# A nanobody against glutaredoxin, substitution by substitution

Our target is glutaredoxin from Bacillota.

Target sequence: MEKLTLYVGTTCPFCKKVESFMEDKGIDSVEIKNIDEDKEAREYLIEKGGKKQVPCLFIGDKPLYESLDIIKYLKENVA

Starting nanobody, numbered sequentially along the chain: EVQVVESGGGLVQPGGSLRLSCAASGFTQPFSERSLGWYRQAPGNQHERVAIITRSDETQYPDSVKGRFTISRDNAKNTGYLQMNSLKSEDTAVYYCATKGLDEGGTFRRYWGQGTQVTVSS

Predicted structure:
């Protein structure tokens, strides 16, 4: 299974929606990086994701934006 | 001050049972709003989750312990439990309790205990 990394922000309601879904489903295999606390994570998101927007799920090195699309991916492939 | 403390570990013979406890304190949100997980790590190995109980009281177990281990909790006492039956030598490890939920600052955070040793040996 490809490595999953979720990029989030501290004051980010859509990020909380994704994180809450993961909590409700017992998903703990997704690494969390907070771009407001981690400069390297922020720079990686901008460079490889193409924009400073959260939440963003990296499936390996491929970004997936939009909280509902991320939740659908996690529901179908991880939960 | 947030604290998570495990207890109940010890030495037991193969086929025996132990019950671990996880006492959580210092959280501002109700314990029922948090998930609780049990993890174990033997020397030289990566940690393994052996049980989780979600905020909706759903439980999950890996095949290695399914049918032998049972997670539960008492939300009024802020305490979780792991009943371990039919113990095998490969269950020997340090067992950690962790609880995760939304902190007052709006961040989901997992808090770990210091661990309790379980040794299964004849």
């Amino acid at each position: 299974m490809e490595k999953l990394t979720l990029y989030v922000g501290t004051t980010c309601p859509f990020c909380k929606k994704v994180e809450s879904f993961m909590e409700d489903k017992g998903i703990d295999s997704v690494e969390i990086k907070n771009i407001d606390e981690d400069k390297e994570a922020r720079e990686y998101l901008i460079e490889k994701g193409g924009k400073k927007q959260v939440p963003c799920l990296f499936i390996g090195d491929k970004p997936l934006y939009e909280s509902l699309d991320i939740i659908k991916y996690l529901k179908e492939n991880v939960a | 001050e947030v604290q998570v403390v495990e207890s109940g570990g010890g030495l037991v013979q193969p086929g025996g049972s132990l019950r671990l406890s996880c006492a959580a304190s210092g959280f501002t949100q109700p314990f029922s709003e948090r998930s609780l997980g049990w993890y174990r790590q033997a020397p030289g190995n990566q940690h393994e989750r052996v049980a989780i109980i979600t905020r909706s009281d759903e439980t999950q177990y890996p095949d290695s312990v399914k049918g032998r281990f049972t997670i539960s909790r008492d939300n009024a006492k802020n305490t979780g439990y792991l009943q371990m039956n039919s113990l095998k030598s490969e269950d020997t490890a340090v067992y950690y309790c962790a609880t995760k939920g939304l902190d007052e600052g709006g961040t989901f955070r997992r808090y770990w205990g210091q661990g309790t040793q379980v040794t299964v040996s004849s």

Every structure and binding change here comes from computational prediction, not experiment.

## CDR2, CDR3 and the target's helix

We begin with F108L, in the nanobody's CDR3 loop, where Phe108 rests against the target's Glu19, Ser20 and Glu23. This candidate is predicted to bind more weakly, so the starting sequence remains our working design. It cannot be placed reliably, but perhaps leucine covers less of the helix than the ring does.

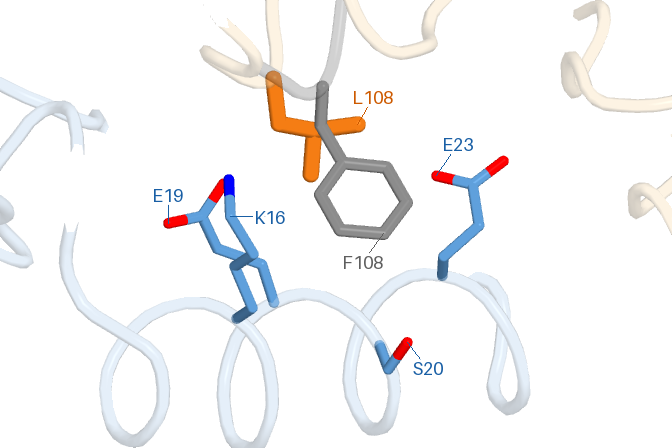
F108L beside target Glu19, Ser20 and Glu23, with the old side chain gray, the new one orange and target residues blue. Dashes in these pictures mark polar contacts in a single prediction; the text follows the consensus of the predictions, so the two can differ.

Now take R55Y/E58Y, in CDR2. Arg55 forms a salt bridge with target Asp24 and hydrogen-bonds to the backbone of Ser20, while binder Glu58 only grazes Asp24. We get a predicted loss. The pose is uncertain, though removing a positive charge beside an aspartate is a plausible cost.

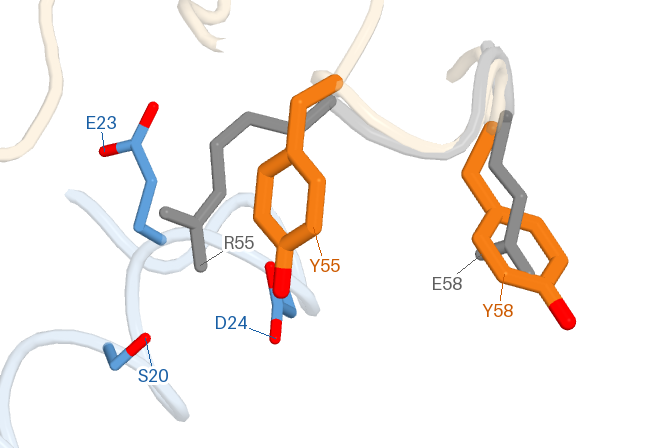
R55Y/E58Y overlaid on the earlier pose, near target Ser20, Glu23 and Asp24.

In I52H/Q60E/K100D, we replace an isoleucine that brushes target Gly26, a glutamine bonded to the backbone of target Lys25, and a lysine lying against target Glu23. Predicted binding weakens. No dependable pose emerges; I suspect that the added acids are repelled by this acidic surface.

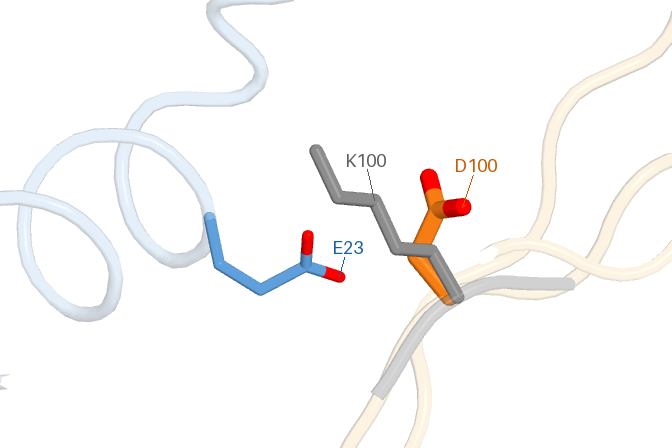
K100D overlaid on the earlier pose, beside target Glu23.

R55P/F108H changes both the arginine paired with target Asp24 and the ring on the target's helix. This is a predicted loss, with no trustworthy contacts to inspect. Proline cannot form the salt bridge and histidine is smaller and more polar than phenylalanine, so either could be responsible.

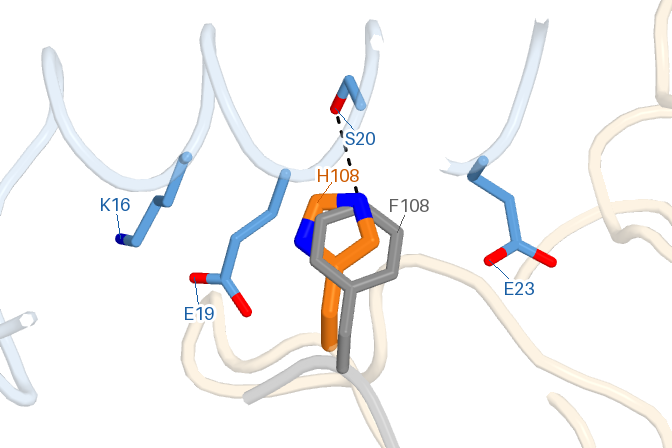
F108H with target Lys16, Glu19, Ser20 and Glu23.

## CDR3 and the surface around Glu23

Consider K100R/L102R/T107I. Lys100 leans on target Glu23, binder Leu102 has no steady partner, and binder Thr107 just reaches target Thr10. The candidate is predicted to bind far more tightly and becomes the working design.

Arg100 now forms a salt bridge with target Glu23, touches Asp28 and hydrogen-bonds to the backbone of Ile27. Arg102 pairs with target Glu19 and lies along Lys16, while Ile107 fits against target Thr10, Asn34 and Glu37. Binder Phe108 also trades target Ser20 for Ile32. Matching arginines to glutamates probably helps, but we cannot divide the credit among these substitutions.

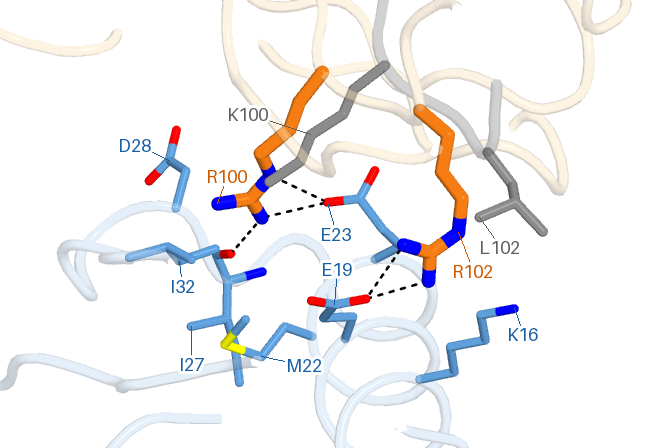
K100R/L102R among target Lys16, Glu19, Glu23, Ile27 and Asp28.

From there, R100K/I107V/F108R alters the side chains meeting target Glu23, Asn34 and Ile32, respectively. The predicted loss is large, and the pose is unresolved. Lysine offers fewer hydrogen bonds than arginine, valine is shorter than isoleucine, and a charge at 108 may suit the target's nonpolar Ile32 poorly.

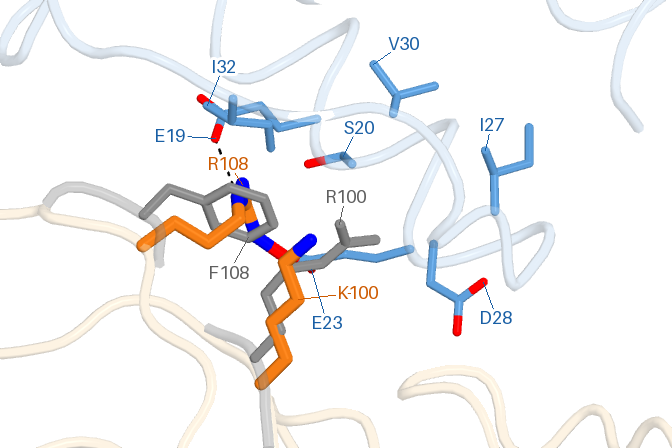
R100K/F108R near target Glu19, Glu23, Ile27 and Ile32.

What about R102Q/F108K? Arg102 holds the salt bridge to target Glu19, and Phe108 covers target Glu19, Glu23 and Ile32. This candidate is predicted to bind much more weakly. Without a credible pose, we can only infer that lysine makes up for neither the missing ring nor the neutralized arginine.

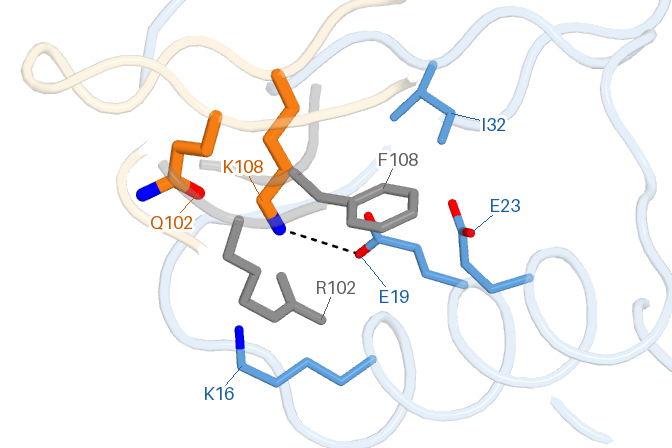
R102Q/F108K with target Lys16, Glu19, Glu23 and Ile32.

R100S/R109F replaces the arginines paired with target Glu23 and Glu37. Predicted binding falls sharply. The nanobody finds no convincing placement, possibly because neither new side chain can balance a glutamate's charge.

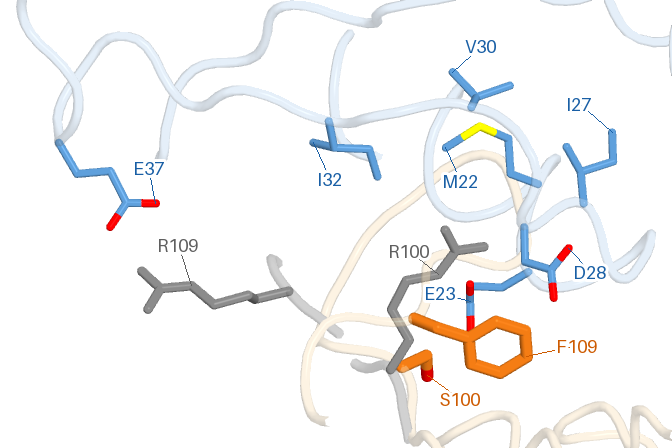
R100S/R109F overlaid on the earlier pose, near target Glu23, Asp28 and Glu37.

## The binding loops along Glu23 and Asp24

Next comes R55S/I107L/F108N. Arg55 pairs with target Asp24, Ile107 meets target Thr10, Asn34 and Glu37, and Phe108 reaches from the helix to target Ile32. The result is a large predicted loss.

New hydrogen bonds do form: Ser55 to the target backbone at Glu23 and Asp24, and Asn108 to target Glu19. But Leu107 misses target Asn34, and Arg100 lets go of target Ile27 and Asp28. Those new bonds apparently cannot repay the lost salt bridge and packing.

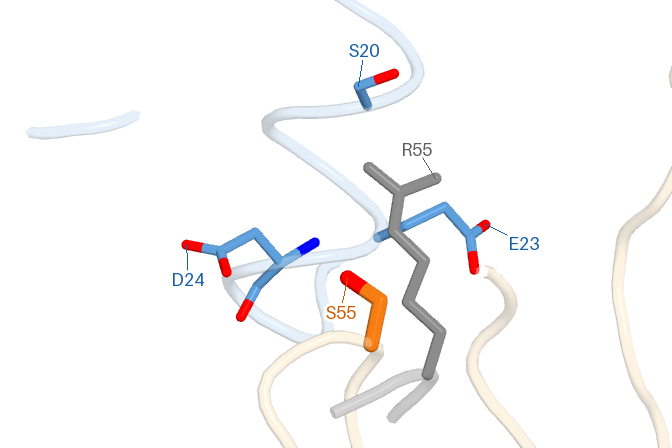
R55S beside target Ser20, Glu23 and Asp24.

With S56K/G101A, we change binder residues that make no consistent contact with the target. This brings a predicted gain, and both substitutions enter the working design. Lys56 settles against target Asp24 in a salt bridge, Ala101 still has no steady partner, and Ile107 leaves target Thr10. The new charge pair is a plausible explanation, although alanine could contribute by stiffening CDR3.

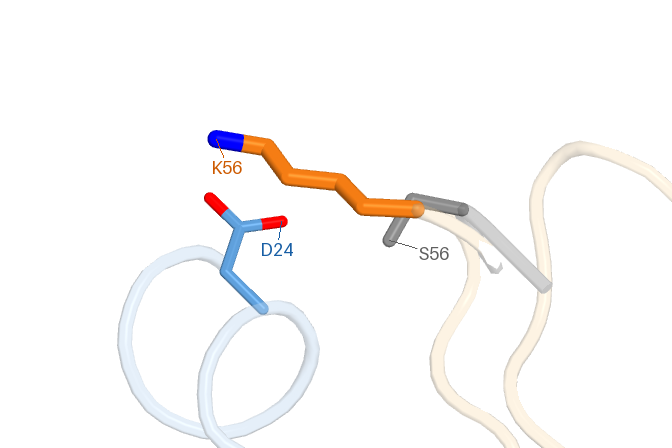
S56K beside target Asp24.

Over in CDR1, S35N replaces a serine hydrogen-bonded to target Glu23. The candidate is predicted to bind more tightly, so we carry it forward. Asn35 nestles against that glutamate and bonds to its backbone, while binder Arg55 and Arg100 gain bonds to the backbones of target Ser20 and Val30, respectively. The longer amide may help seat the neighboring loops.

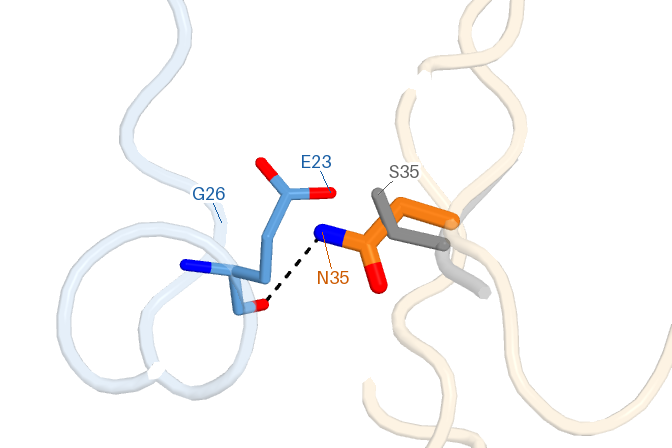
S35N near target Glu23 and Gly26.

We return to F108L in this new setting, where the ring touches target Glu19, Glu23 and Ile32. Binding is predicted to weaken. Of those partners, leucine keeps only Glu19, which suggests that the position needs the breadth of a ring as well as hydrophobicity.

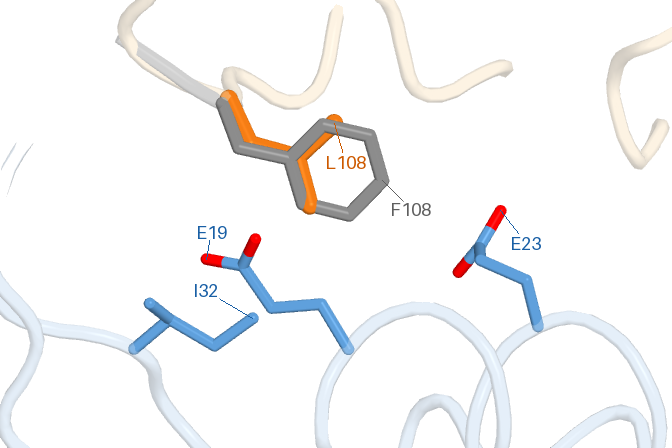
F108L with target Glu19, Glu23 and Ile32.

## From Glu19 to the Asp28 loop

In I52Y/R102T/R109K, the outgoing isoleucine sits on target Gly26, and the arginines pair with target Glu19 and Glu37. We see a large predicted loss. The pose shifts: Tyr52 hydrogen-bonds to target Glu23, Thr102 bonds to target Lys16, and Lys109 has no stable partner. Framework Tyr39 also loses target Asp28. The bulky tyrosine may displace the nanobody, or the missing arginines may let it slide.

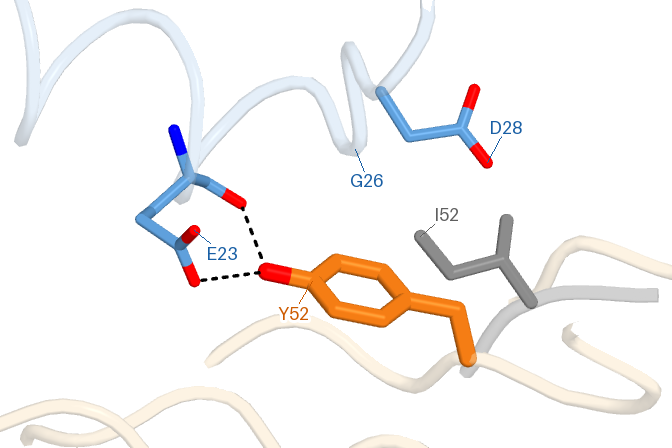
I52Y near target Glu23, Gly26 and Asp28.

Now look at D57N/F108L/R110W. Binder Asp57 has no regular contact, Phe108 spans the helix and target Ile32, and Arg110 lies against target Asp28, bonding to its backbone. The candidate is predicted to bind more weakly. Asn57 stays unengaged, Leu108 misses target Ile32, and Trp110 touches target Asp28 without the bond. Binder Lys56 loses its salt bridge too, so the cost may be shared.

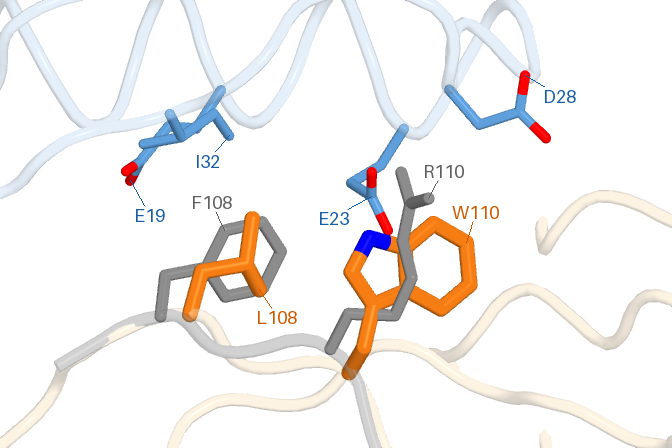
F108L/R110W among target Glu19, Glu23, Asp28 and Ile32.

R55H/Q60T/R100Y involves a broad polar network: Arg55 engages target Ser20 and Asp24, Gln60 the backbone of target Lys25, and Arg100 target Glu23, Ile27 and Val30. Predicted binding is far weaker. His55 only skims the helix, and Thr60 disengages. Tyr100 keeps the bond to target Val30 and lies against Met22, Asp28 and Ile32, but that packing seems a poor exchange for salt bridges.

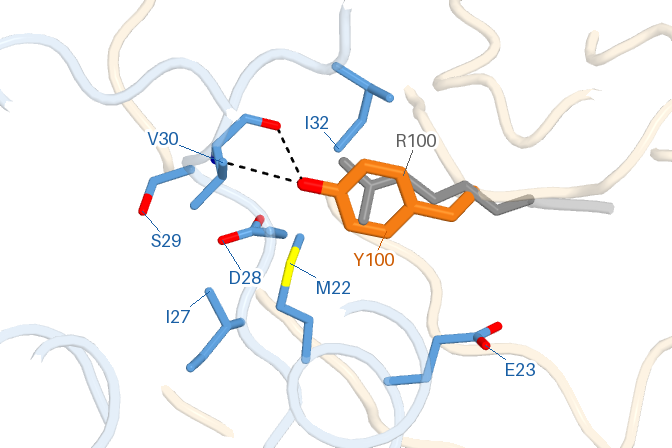
R100Y among target Met22, Glu23, Asp28, Val30 and Ile32.

R102S changes just the arginine that lies along target Lys16 and pairs with Glu19. On its own, it produces a large predicted loss. Serine makes no lasting contact, and binder Lys56 also loses its salt bridge. Reach and positive charge probably both matter at 102.

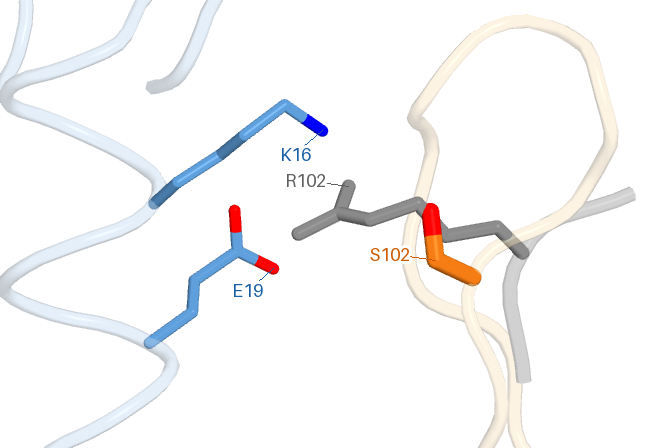
R102S beside target Lys16 and Glu19.

F108L/R110W revisits the ring over target Ile32 and the arginine at target Asp28, this time leaving binder Asp57 alone. The prediction is a loss. Leu108 retains only target Glu19, Trp110 lacks the backbone bond, and Arg100 releases target Val30. The pair is therefore unfavorable even without D57N, probably through reduced packing and hydrogen bonding.

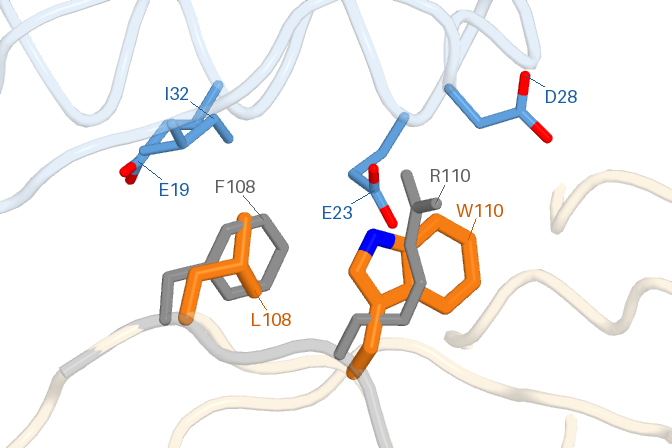
F108L/R110W with target Glu19, Glu23, Asp28 and Ile32.

R55Y/F108K/R110D replaces that same ring and arginine, along with the arginine holding target Ser20 and Asp24. This candidate is predicted to bind far more weakly. Its placement is too uncertain to read contacts, but an aspartate near target Asp28 could add repulsion to the loss of the ring and a salt bridge.

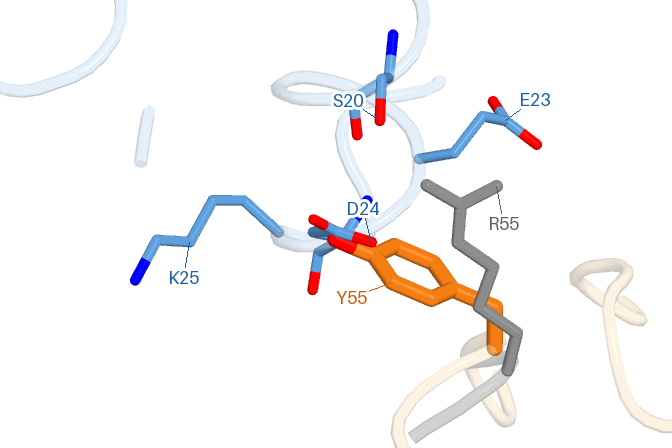
R55Y overlaid on the earlier pose, near target Ser20, Glu23, Asp24 and Lys25.

## The whole interface

The best design overall carries S35N/S56K/K100R/G101A/L102R/T107I and is predicted to bind far more tightly than the start, with a confidently modelled interface.

Final sequence: EVQVVESGGGLVQPGGSLRLSCAASGFTQPFSERNLGWYRQAPGNQHERVAIITRKDETQYPDSVKGRFTISRDNAKNTGYLQMNSLKSEDTAVYYCATRARDEGGIFRRYWGQGTQVTVSS

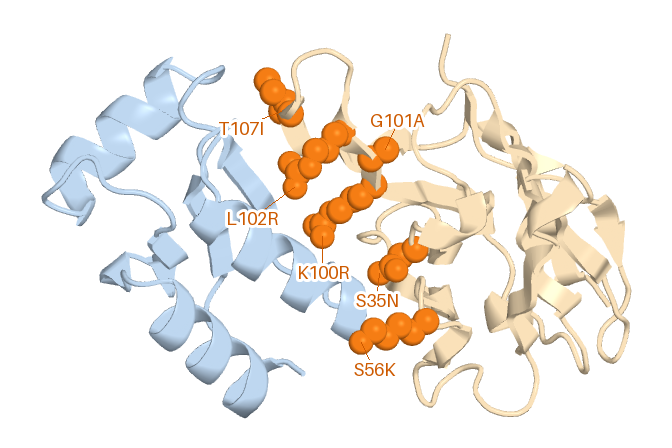
The final complex, with the target pale blue, the binder pale orange and side chains that differ from the start as orange spheres.

So what does this target want? The predictions favor long, positive side chains facing its acids: binder Arg102 at target Glu19, Arg100 at Glu23, Arg55 and Lys56 at Asp24, and Arg109 at Glu37. They also favor a broad ring at binder position 108, reaching target Ile32, and asparagine at 35, bonding to the helix backbone. The evidence is cleanest for Arg102, Phe108 and Asn35, whose positions are each changed alone.

Around that core, binder Tyr39, Arg49 and Arg110 hold target Asp28, binder Gln60 bonds to the target backbone, and binder Ile52 and Ile107 supply nonpolar packing, though their individual worth is untested. The predictions argue against adding acids to this face, replacing Phe108 with a smaller or charged residue, and trading salt bridges for neutral hydrogen bonds or aromatic bulk.